# An antibody Fv against a peptidylprolyl isomerase

The starting design is an antibody Fv that meets its target, a peptidylprolyl isomerase, mainly through the heavy chain's CDR-H3 loop.

Target sequence: MSDKVNEQELVNVLSAKTKVDPQIIRLVLKHEQTFINKAKANAKGEVDIDSDDLVDYVTAQRDVKLDEITVETILDAEMDYLMDKGLAGYID

Starting design: VH: EVQLVESGGGLVQPGGSLRLSCAASGYTFDDNQINWVRQAPGKGLEWVGWINTYTGEPTYAADFKRRFTFSLDTSKSTAYLQMNSLRAEDTAVYYCAKSTRPGRSLGVIMDVWGQGTLVTVSS VL: DIQLTQSPSSLSASVGDRVTITCSASQDINNLLNWYQQKPGKAPKVLIYFANNLESGVPSRFSGSGSGTDFTLTISSLQPEDFATYYCQQVRSLPFTFGQGTKVEIK

Folding the sequences together gives this model.
């Protein structure tokens, strides 16, 4: 995870909001990082992350014992957190 | 404690080759990118390209893709820049810099830079 | 490629002055602009990321603003250690281009 993100605060916020154990939150975030690490630029040279593809990727990991809806809820809450910190946004 | 150290710069004749190294320490090497940025004497910064340290996939700015090659040795947490067919215009300080991407939106931050290594291409 | 134009190319100012540097992008880059400081003989150091986020350890006299195509770096009260060249960089799309730099000299 990027050191621009307060990981402990993020994990605490996500765990409180989703009622998912902090260790499982960290596991989801670890797989998210792997997905991001593999991302390729589009034809415009932009490295955009498709949220549906990310949810599918994380849910498919063998060590993730969560259903798709729960994974999506965690990742949506993370996006809200990052946007509130000015660290994320959507392309127009 | 995050550090990047470039090495391998020196004097080389036009048409020659040189390999630069970027040794990284103090962070998880394969979660980031290594960027190469050069600066000709008295000039500004020029992005040469980067290498994805997880996949090993390089991306080059258009002017460099024919003569420059990026590679990795992940067991040594080291990135390499192979420069071939060098020209006088390639004379510059070459920096490596790690970047980080917070979250999953666009954008990266080149937050830690090495000290640079000077490449001089001269007869 | 996205072009960045900094203004001014150089300036001289006194300790205590408010300094403003602008960076204009050739197309919309949202907030994906970083500012770097480079002192003579040293590597660049990130000051501001994503237009207005202050990097850890950077003095609070540095601030950034703007979005879209027009961005500003401000030093509220110039200090002797702020003598440097400042660069903007867009990180919206590859290749990640830099502005030409703004040299700040202490008068």
């Amino acid at each position: 995870m990027s050191d621009k993100v307060n990981e402990q605060e993020l994990v605490n916020v996500l765990s409180a909001k989703t009622k998912v154990d902090p260790q499982i939150i960290r596991l989801v975030l670890k797989h998210e990082q792997t997905f991001i690490n593999k991302a390729k630029a589009n034809a415009k040279g932009e490295v955009d992350i498709d949220s549906d593809d990310l949810v599918d990727y994380v849910t498919a990991q063998r060590d993730v014992k969560l259903d798709e809806i729960t994974v999506e809820t965690i990742l949506d809450a993370e996006m809200d957190y990052l946007m509130d910190k000015g660290l994320a946004g959507y392309i127009d | 404690e995050v550090q990047l150290v470039e090495s391998g710069g020196g004097l080389v004749q036009p048409g020659g080759s040189l390999r630069l190294s970027c040794a990284a320490s103090g962070y998880t090497f394969d979660d980031n990118q290594i960027n190469w940025v050069r600066q000709a004497p008295g000039k500004g910064l020029e992005w040469v390209g980067w290498i994805n340290t997880y996949t090993g996939e390089p991306t080059y700015a258009a002017d460099f893709k024919r003569r420059f090659t990026f590679s990795l040795d992940t067991s040594k947490s080291t990135a390499y820049l192979q420069m071939n067919s060098l020209r006088a215009e390639d004379t510059a300080v070459y920096y490596c810099a790690k970047s980080t991407r917070p979250g999953r939106s666009l954008g990266v931050i080149m937050d830690v830079w090495g000290q640079g290594t000077l490449v001089t291409v001269s007869s | 490629d996205i072009q960045l134009t900094q203004s001014p190319s150089s300036l001289s100012a006194s300790v205590g002055d408010r300094v403003t540097i602008t960076c204009s992008a050739s197309q919309d880059i949202n907030n994906l602009l970083n500012w770097y400081q480079q002192k003579p003989g040293k590597a660049p150091k990130v000051l501001i990321y994503f237009a207005n986020n202050l990097e850890s350890g950077v003095p609070s006299r540095f601030s950034g603003s703007g979005s879209g195509t027009d961005f500003t770096l401000t030093i509220s009260s110039l200090q002797p250690e702020d003598f440097a060249t400042y660069y903007c960089q867009q990180v919206r799309s590859l290749p990640f281009t830099f502005g030409q730099g703004t040299k700040v000299e202490i008068k």

Numbering runs sequentially along each chain. CDR-H3 reaches among the target's helices, while CDR-H2 lies along target T34 to K40. The light chain contacts target K4, G45, E46 and L87.

All structures and binding effects here are model predictions, not experimental findings. Each round mutates the parent, the best design so far.

## CDR-H3 and its base

Round 1 makes heavy L106F, replacing a leucine that rests against target E46, V47, D48 and I91. Placed in the parent, it shifts predicted binding very unfavorably. The phenylalanine touches target Y90 and I91 instead, and heavy S105 loses its hydrogen bond to the target L87 backbone. The ring is probably too bulky here.

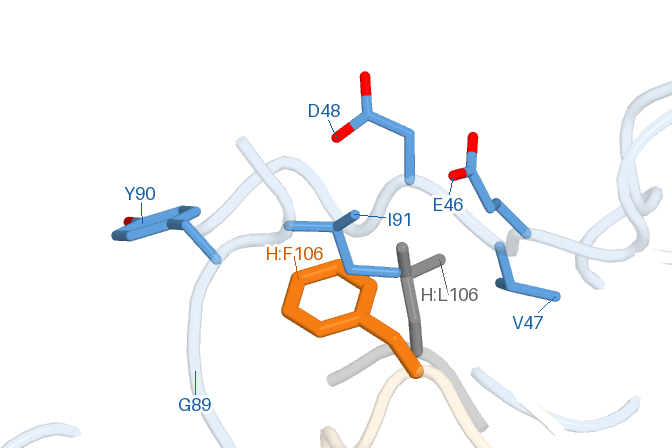
Heavy L106F near target E46 to D48 and G89 to I91, with the old side chain gray, the new one orange and target residues blue. Throughout, dashed lines are the polar contacts of just the one model drawn; the text goes by what most predictions agree on, which may be fewer bonds.

Round 2 tries heavy G103W, where glycine only grazes target I36 and L82. Think of it as a predicted downgrade to binding. Tryptophan contacts both, plus target M1, but the pose shifts and heavy T100 loses target S2 and K4. Accommodating so large a residue seems to displace the loop.

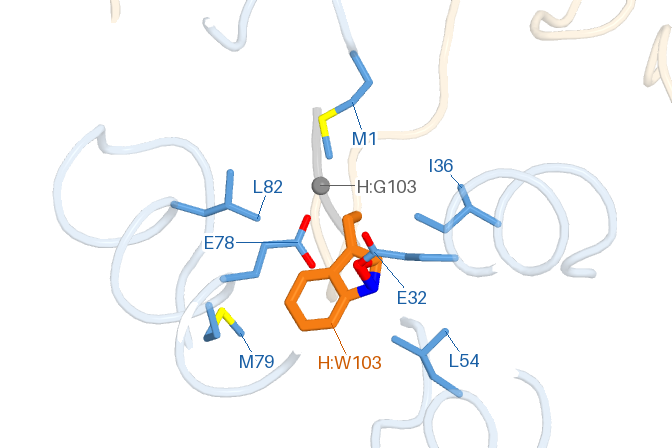
Heavy G103W among target M1, E32, I36, E78 and L82.

In round 3, heavy P102Q replaces a proline nestled against target K4 and L87. Binding is modelled, and the result is a large loss relative to the parent. Glutamine only brushes those residues, the pose moves, and heavy T100 and S105 lose hydrogen bonds. Proline's rigid ring may hold the loop in shape.

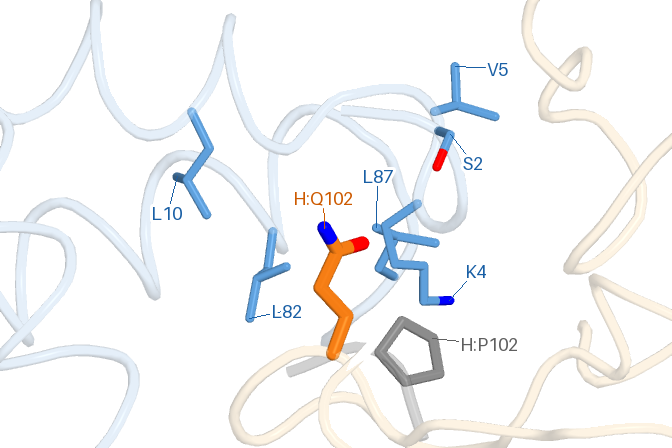
Heavy P102Q with target K4, L82 and L87.

Round 4 makes heavy R104K. The arginine lies against target I36, I49, L54, L75 and M79 and hydrogen bonds to the L75 backbone. Here is the call: predicted binding is down. Lysine keeps that bond and gains a salt bridge to target E78, but no longer packs against L54 or L75. Arginine's broad, flat tip probably fills the pocket better.

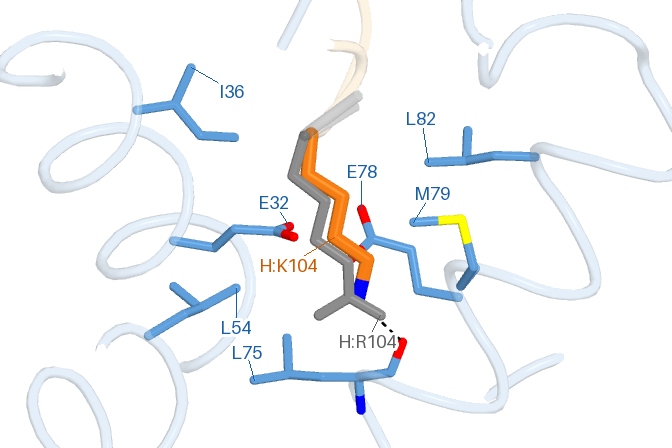
Heavy R104K among target E32, L54, L75, E78 and M79.

Round 5 tests heavy D111N, at an aspartate that forms a salt bridge with target K4 but sits near the like-charged D3. Given this mutation, the variant is expected to fall far short of the parent. Asparagine hydrogen bonds to target D3, but the salt bridge disappears, as do heavy T100's contacts. Pairing with the lysine may matter more than relieving the repulsion.

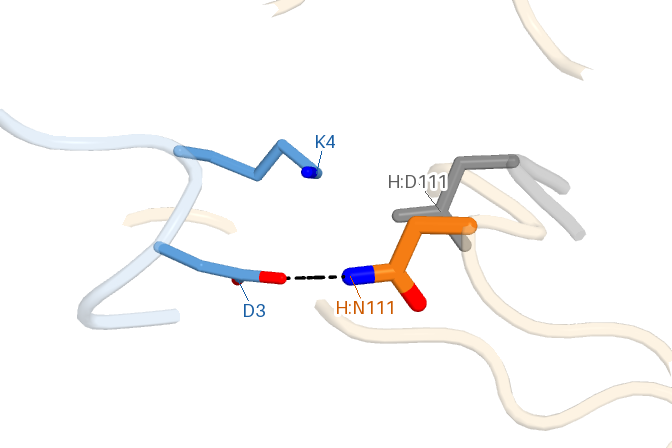
Heavy D111N beside target D3 and K4.

Round 6 brings heavy I109D, where isoleucine leans on target K4. In the parent, it shifts computed binding unfavorably. Aspartate makes a salt bridge with that lysine, yet heavy T100 again loses its contacts. This position likely suits nonpolar packing along the lysine's carbon chain.

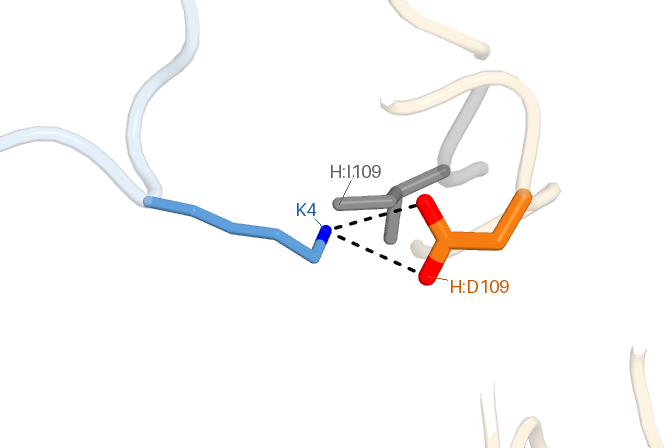
Heavy I109D beside target K4.

## The face around target N37

Round 7 makes heavy T55F, at a CDR-H2 threonine that skims target N37 and K38. Think of it as a major downgrade to predicted binding. The ring settles on target K38, but heavy Y54 loses N37, suggesting that the substitution disturbs its neighbor's seating.

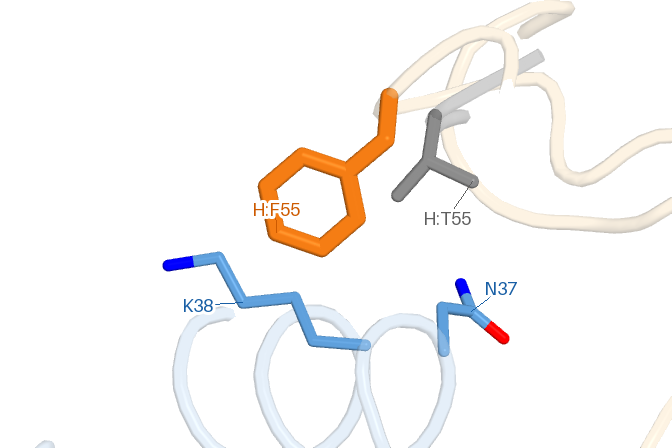
Heavy T55F with target N37 and K38.

Round 8 tries heavy R101F in CDR-H3, where arginine contacts target I36 and V47. When binding is computed, the result is a steep loss relative to the parent. The model cannot place this variant reliably, so there are no new contacts to interpret.

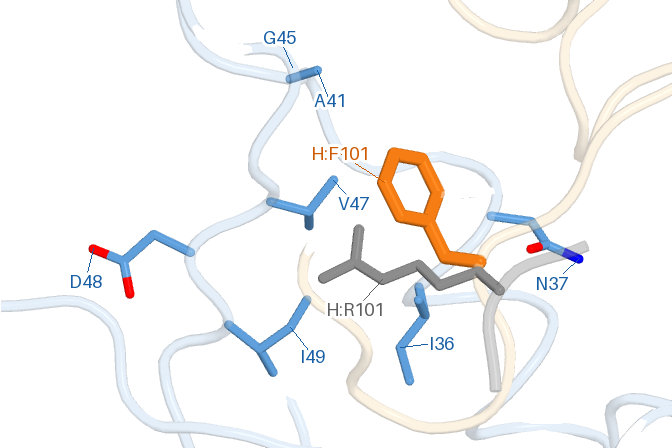
Heavy R101F near target I36, N37, V47 and I49.

In round 9, heavy E57D shortens a glutamate that rests on target K40. The call: predicted binding is about flat. Aspartate hardly reaches the lysine, so close packing here seems dispensable, at least with the charge retained. The parent stays unchanged.

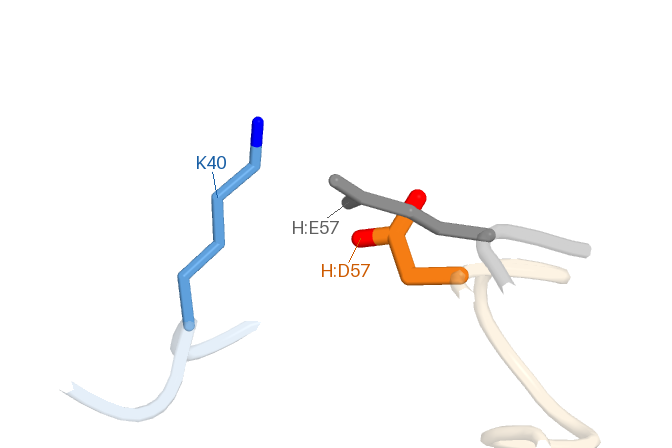
Heavy E57D beside target K40.

Round 10 makes heavy Y54S, replacing a tyrosine spread over target T34, N37 and K38. With serine, the variant is expected to fall short of the parent. Only a faint contact with target N37 remains, and the lost coverage of the helix is the likely cost.

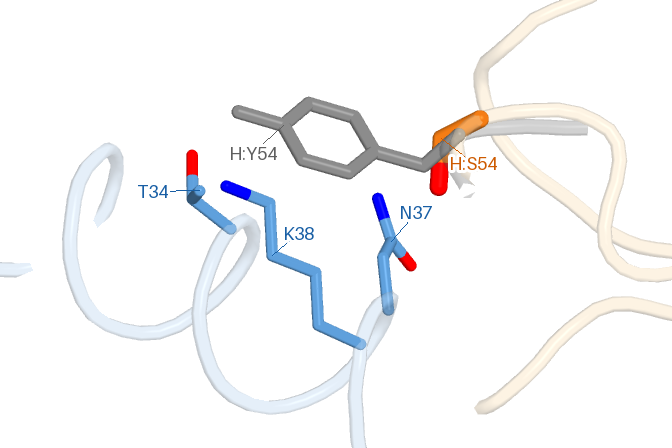
Heavy Y54S with target T34, N37 and K38.

## CDR-H3 between target K4 and V47

Round 11 tests heavy L106P, at the leucine touching target E46 to D48 and I91. Placed in the parent, it favorably shifts predicted binding. Proline trades those contacts for one with target G89. Since phenylalanine fared badly, a compact residue that stiffens the loop plausibly fits best. L106P is carried forward into the new parent.

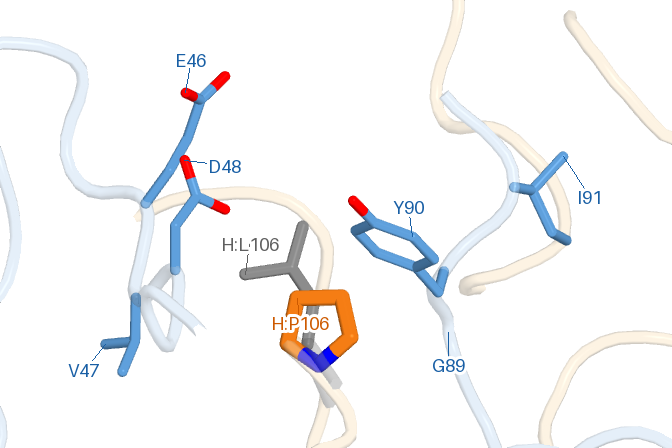
Heavy L106P near target E46 to D48 and G89 to I91.

Round 12 applies heavy P102Q to this parent, whose P102 still contacts target K4 and L87. Think of it as a severe downgrade to modelled binding. No trustworthy pose emerges. The result in both backgrounds fits a structural role for this proline.

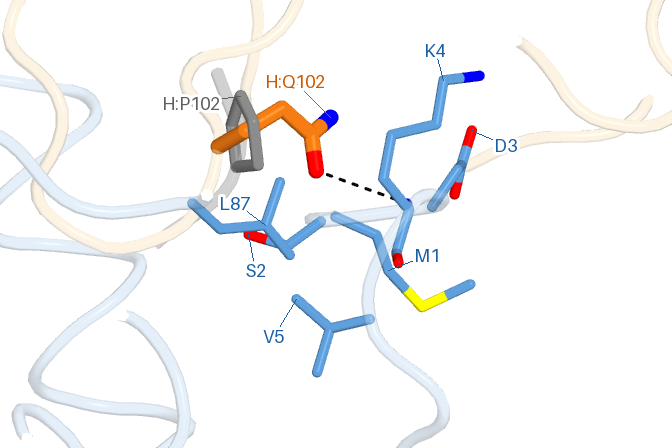
Heavy P102Q near target M1 to V5 and L87.

Round 13 makes heavy R101K, where arginine now rests on target V47. Binding is modelled, and the result is rough parity with the parent, which is retained. Lysine lies against target I36 and I49 and hydrogen bonds to the V47 backbone. Either long, positive side chain apparently serves.

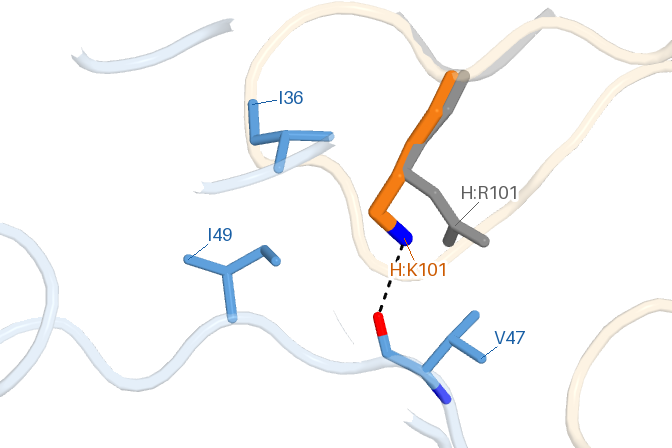
Heavy R101K with target I36, V47 and I49.

In round 14, heavy I109V trims the isoleucine lying against target K4. Here the call is that predicted binding is down. Valine scarcely meets the lysine, and heavy P102 loses target L87. Together with I109D, this suggests a need for both reach and nonpolar character.

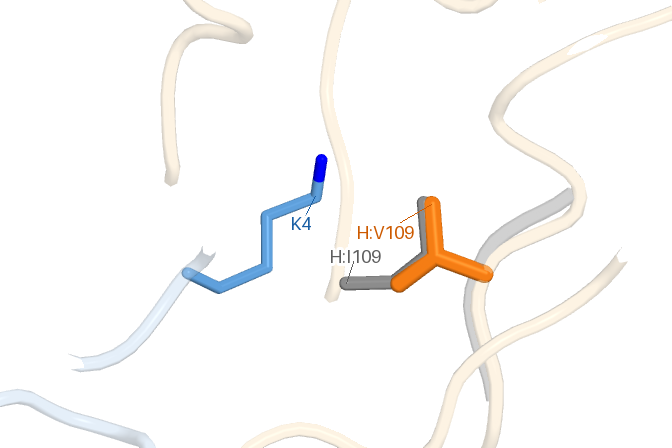
Heavy I109V beside target K4.

## Along the helix from target E32 to K40

Round 15 tries heavy T55A, at the threonine lightly touching target N37 and K38. Given alanine, the variant is expected to trail the parent by a wide margin. It makes no lasting target contact, and heavy Y54 loses N37, as with T55F. Threonine may support the local loop shape, since its own contacts hardly explain the effect.

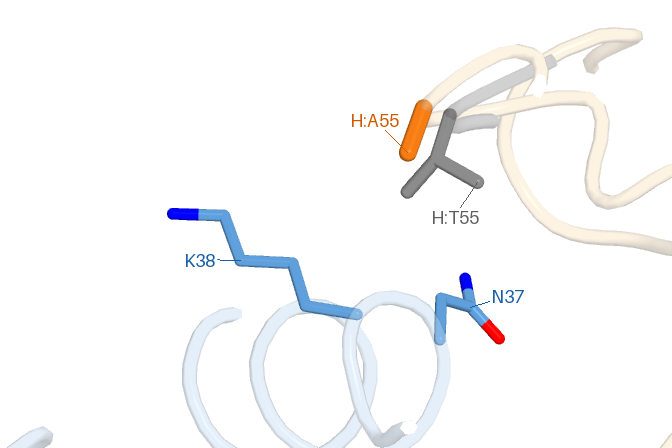
Heavy T55A with target N37 and K38.

Round 16 makes heavy R101N, replacing the arginine against target V47. In the parent, it shifts predicted binding sharply for the worse. Asparagine leaves V47 and hydrogen bonds to target K40. Like phenylalanine, it lacks the flexible reach and positive charge of arginine and lysine, which may explain both losses.

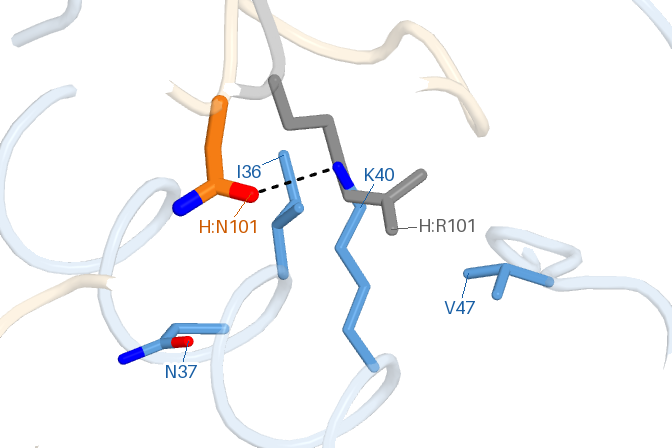
Heavy R101N with target I36, N37, K40 and V47.

Round 17 tests heavy G103S, where glycine has only glancing contact with target V5, I36 and L82. Think of it as a predicted upgrade to binding. Serine hydrogen bonds to target E32 and E78 and sits against L82, although heavy R104 gives up some packing. A small hydroxyl probably satisfies these acids without tryptophan's crowding. G103S is kept.

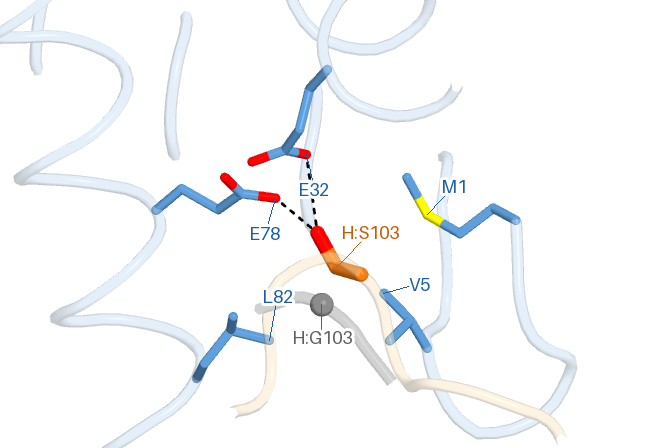
Heavy G103S with target E32, E78 and L82.

## The whole interface

The best design overall carries heavy L106P+G103S. It is predicted to bind far better than the start, with a confidently modelled interface.

Final design: VH: EVQLVESGGGLVQPGGSLRLSCAASGYTFDDNQINWVRQAPGKGLEWVGWINTYTGEPTYAADFKRRFTFSLDTSKSTAYLQMNSLRAEDTAVYYCAKSTRPSRSPGVIMDVWGQGTLVTVSS VL: DIQLTQSPSSLSASVGDRVTITCSASQDINNLLNWYQQKPGKAPKVLIYFANNLESGVPSRFSGSGSGTDFTLTISSLQPEDFATYYCQQVRSLPFTFGQGTKVEIK

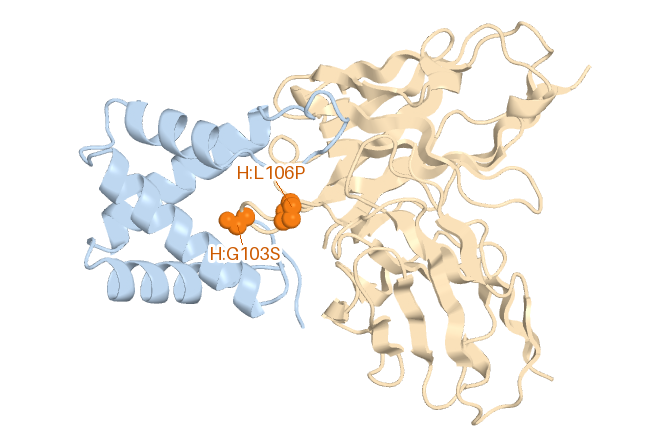
The final complex, with the target pale blue, the binder pale orange and side chains that differ from the start as orange spheres.

The predictions favor a compact, well-shaped CDR-H3: proline at heavy 102 against target K4 and L87, serine at heavy 103 bonding to target E32 and E78, and proline at heavy 106 beside target D48 and A88. They favor arginine at heavy 104, reaching toward target L54 and M79, and arginine or lysine at heavy 101, near target V47.

Around target K4, they prefer isoleucine at heavy 109 and aspartate at heavy 111, though the latter's salt bridge is absent from the final model. Along target N37 to K40, they favor tyrosine at heavy 54 and threonine at heavy 55, and accept either acid at heavy 57.

They disfavor aromatic substitutions at heavy 55, 101, 103 and 106, shorter side chains at heavy 54, 55 and 109, and mutations that gain a salt bridge at the expense of packing.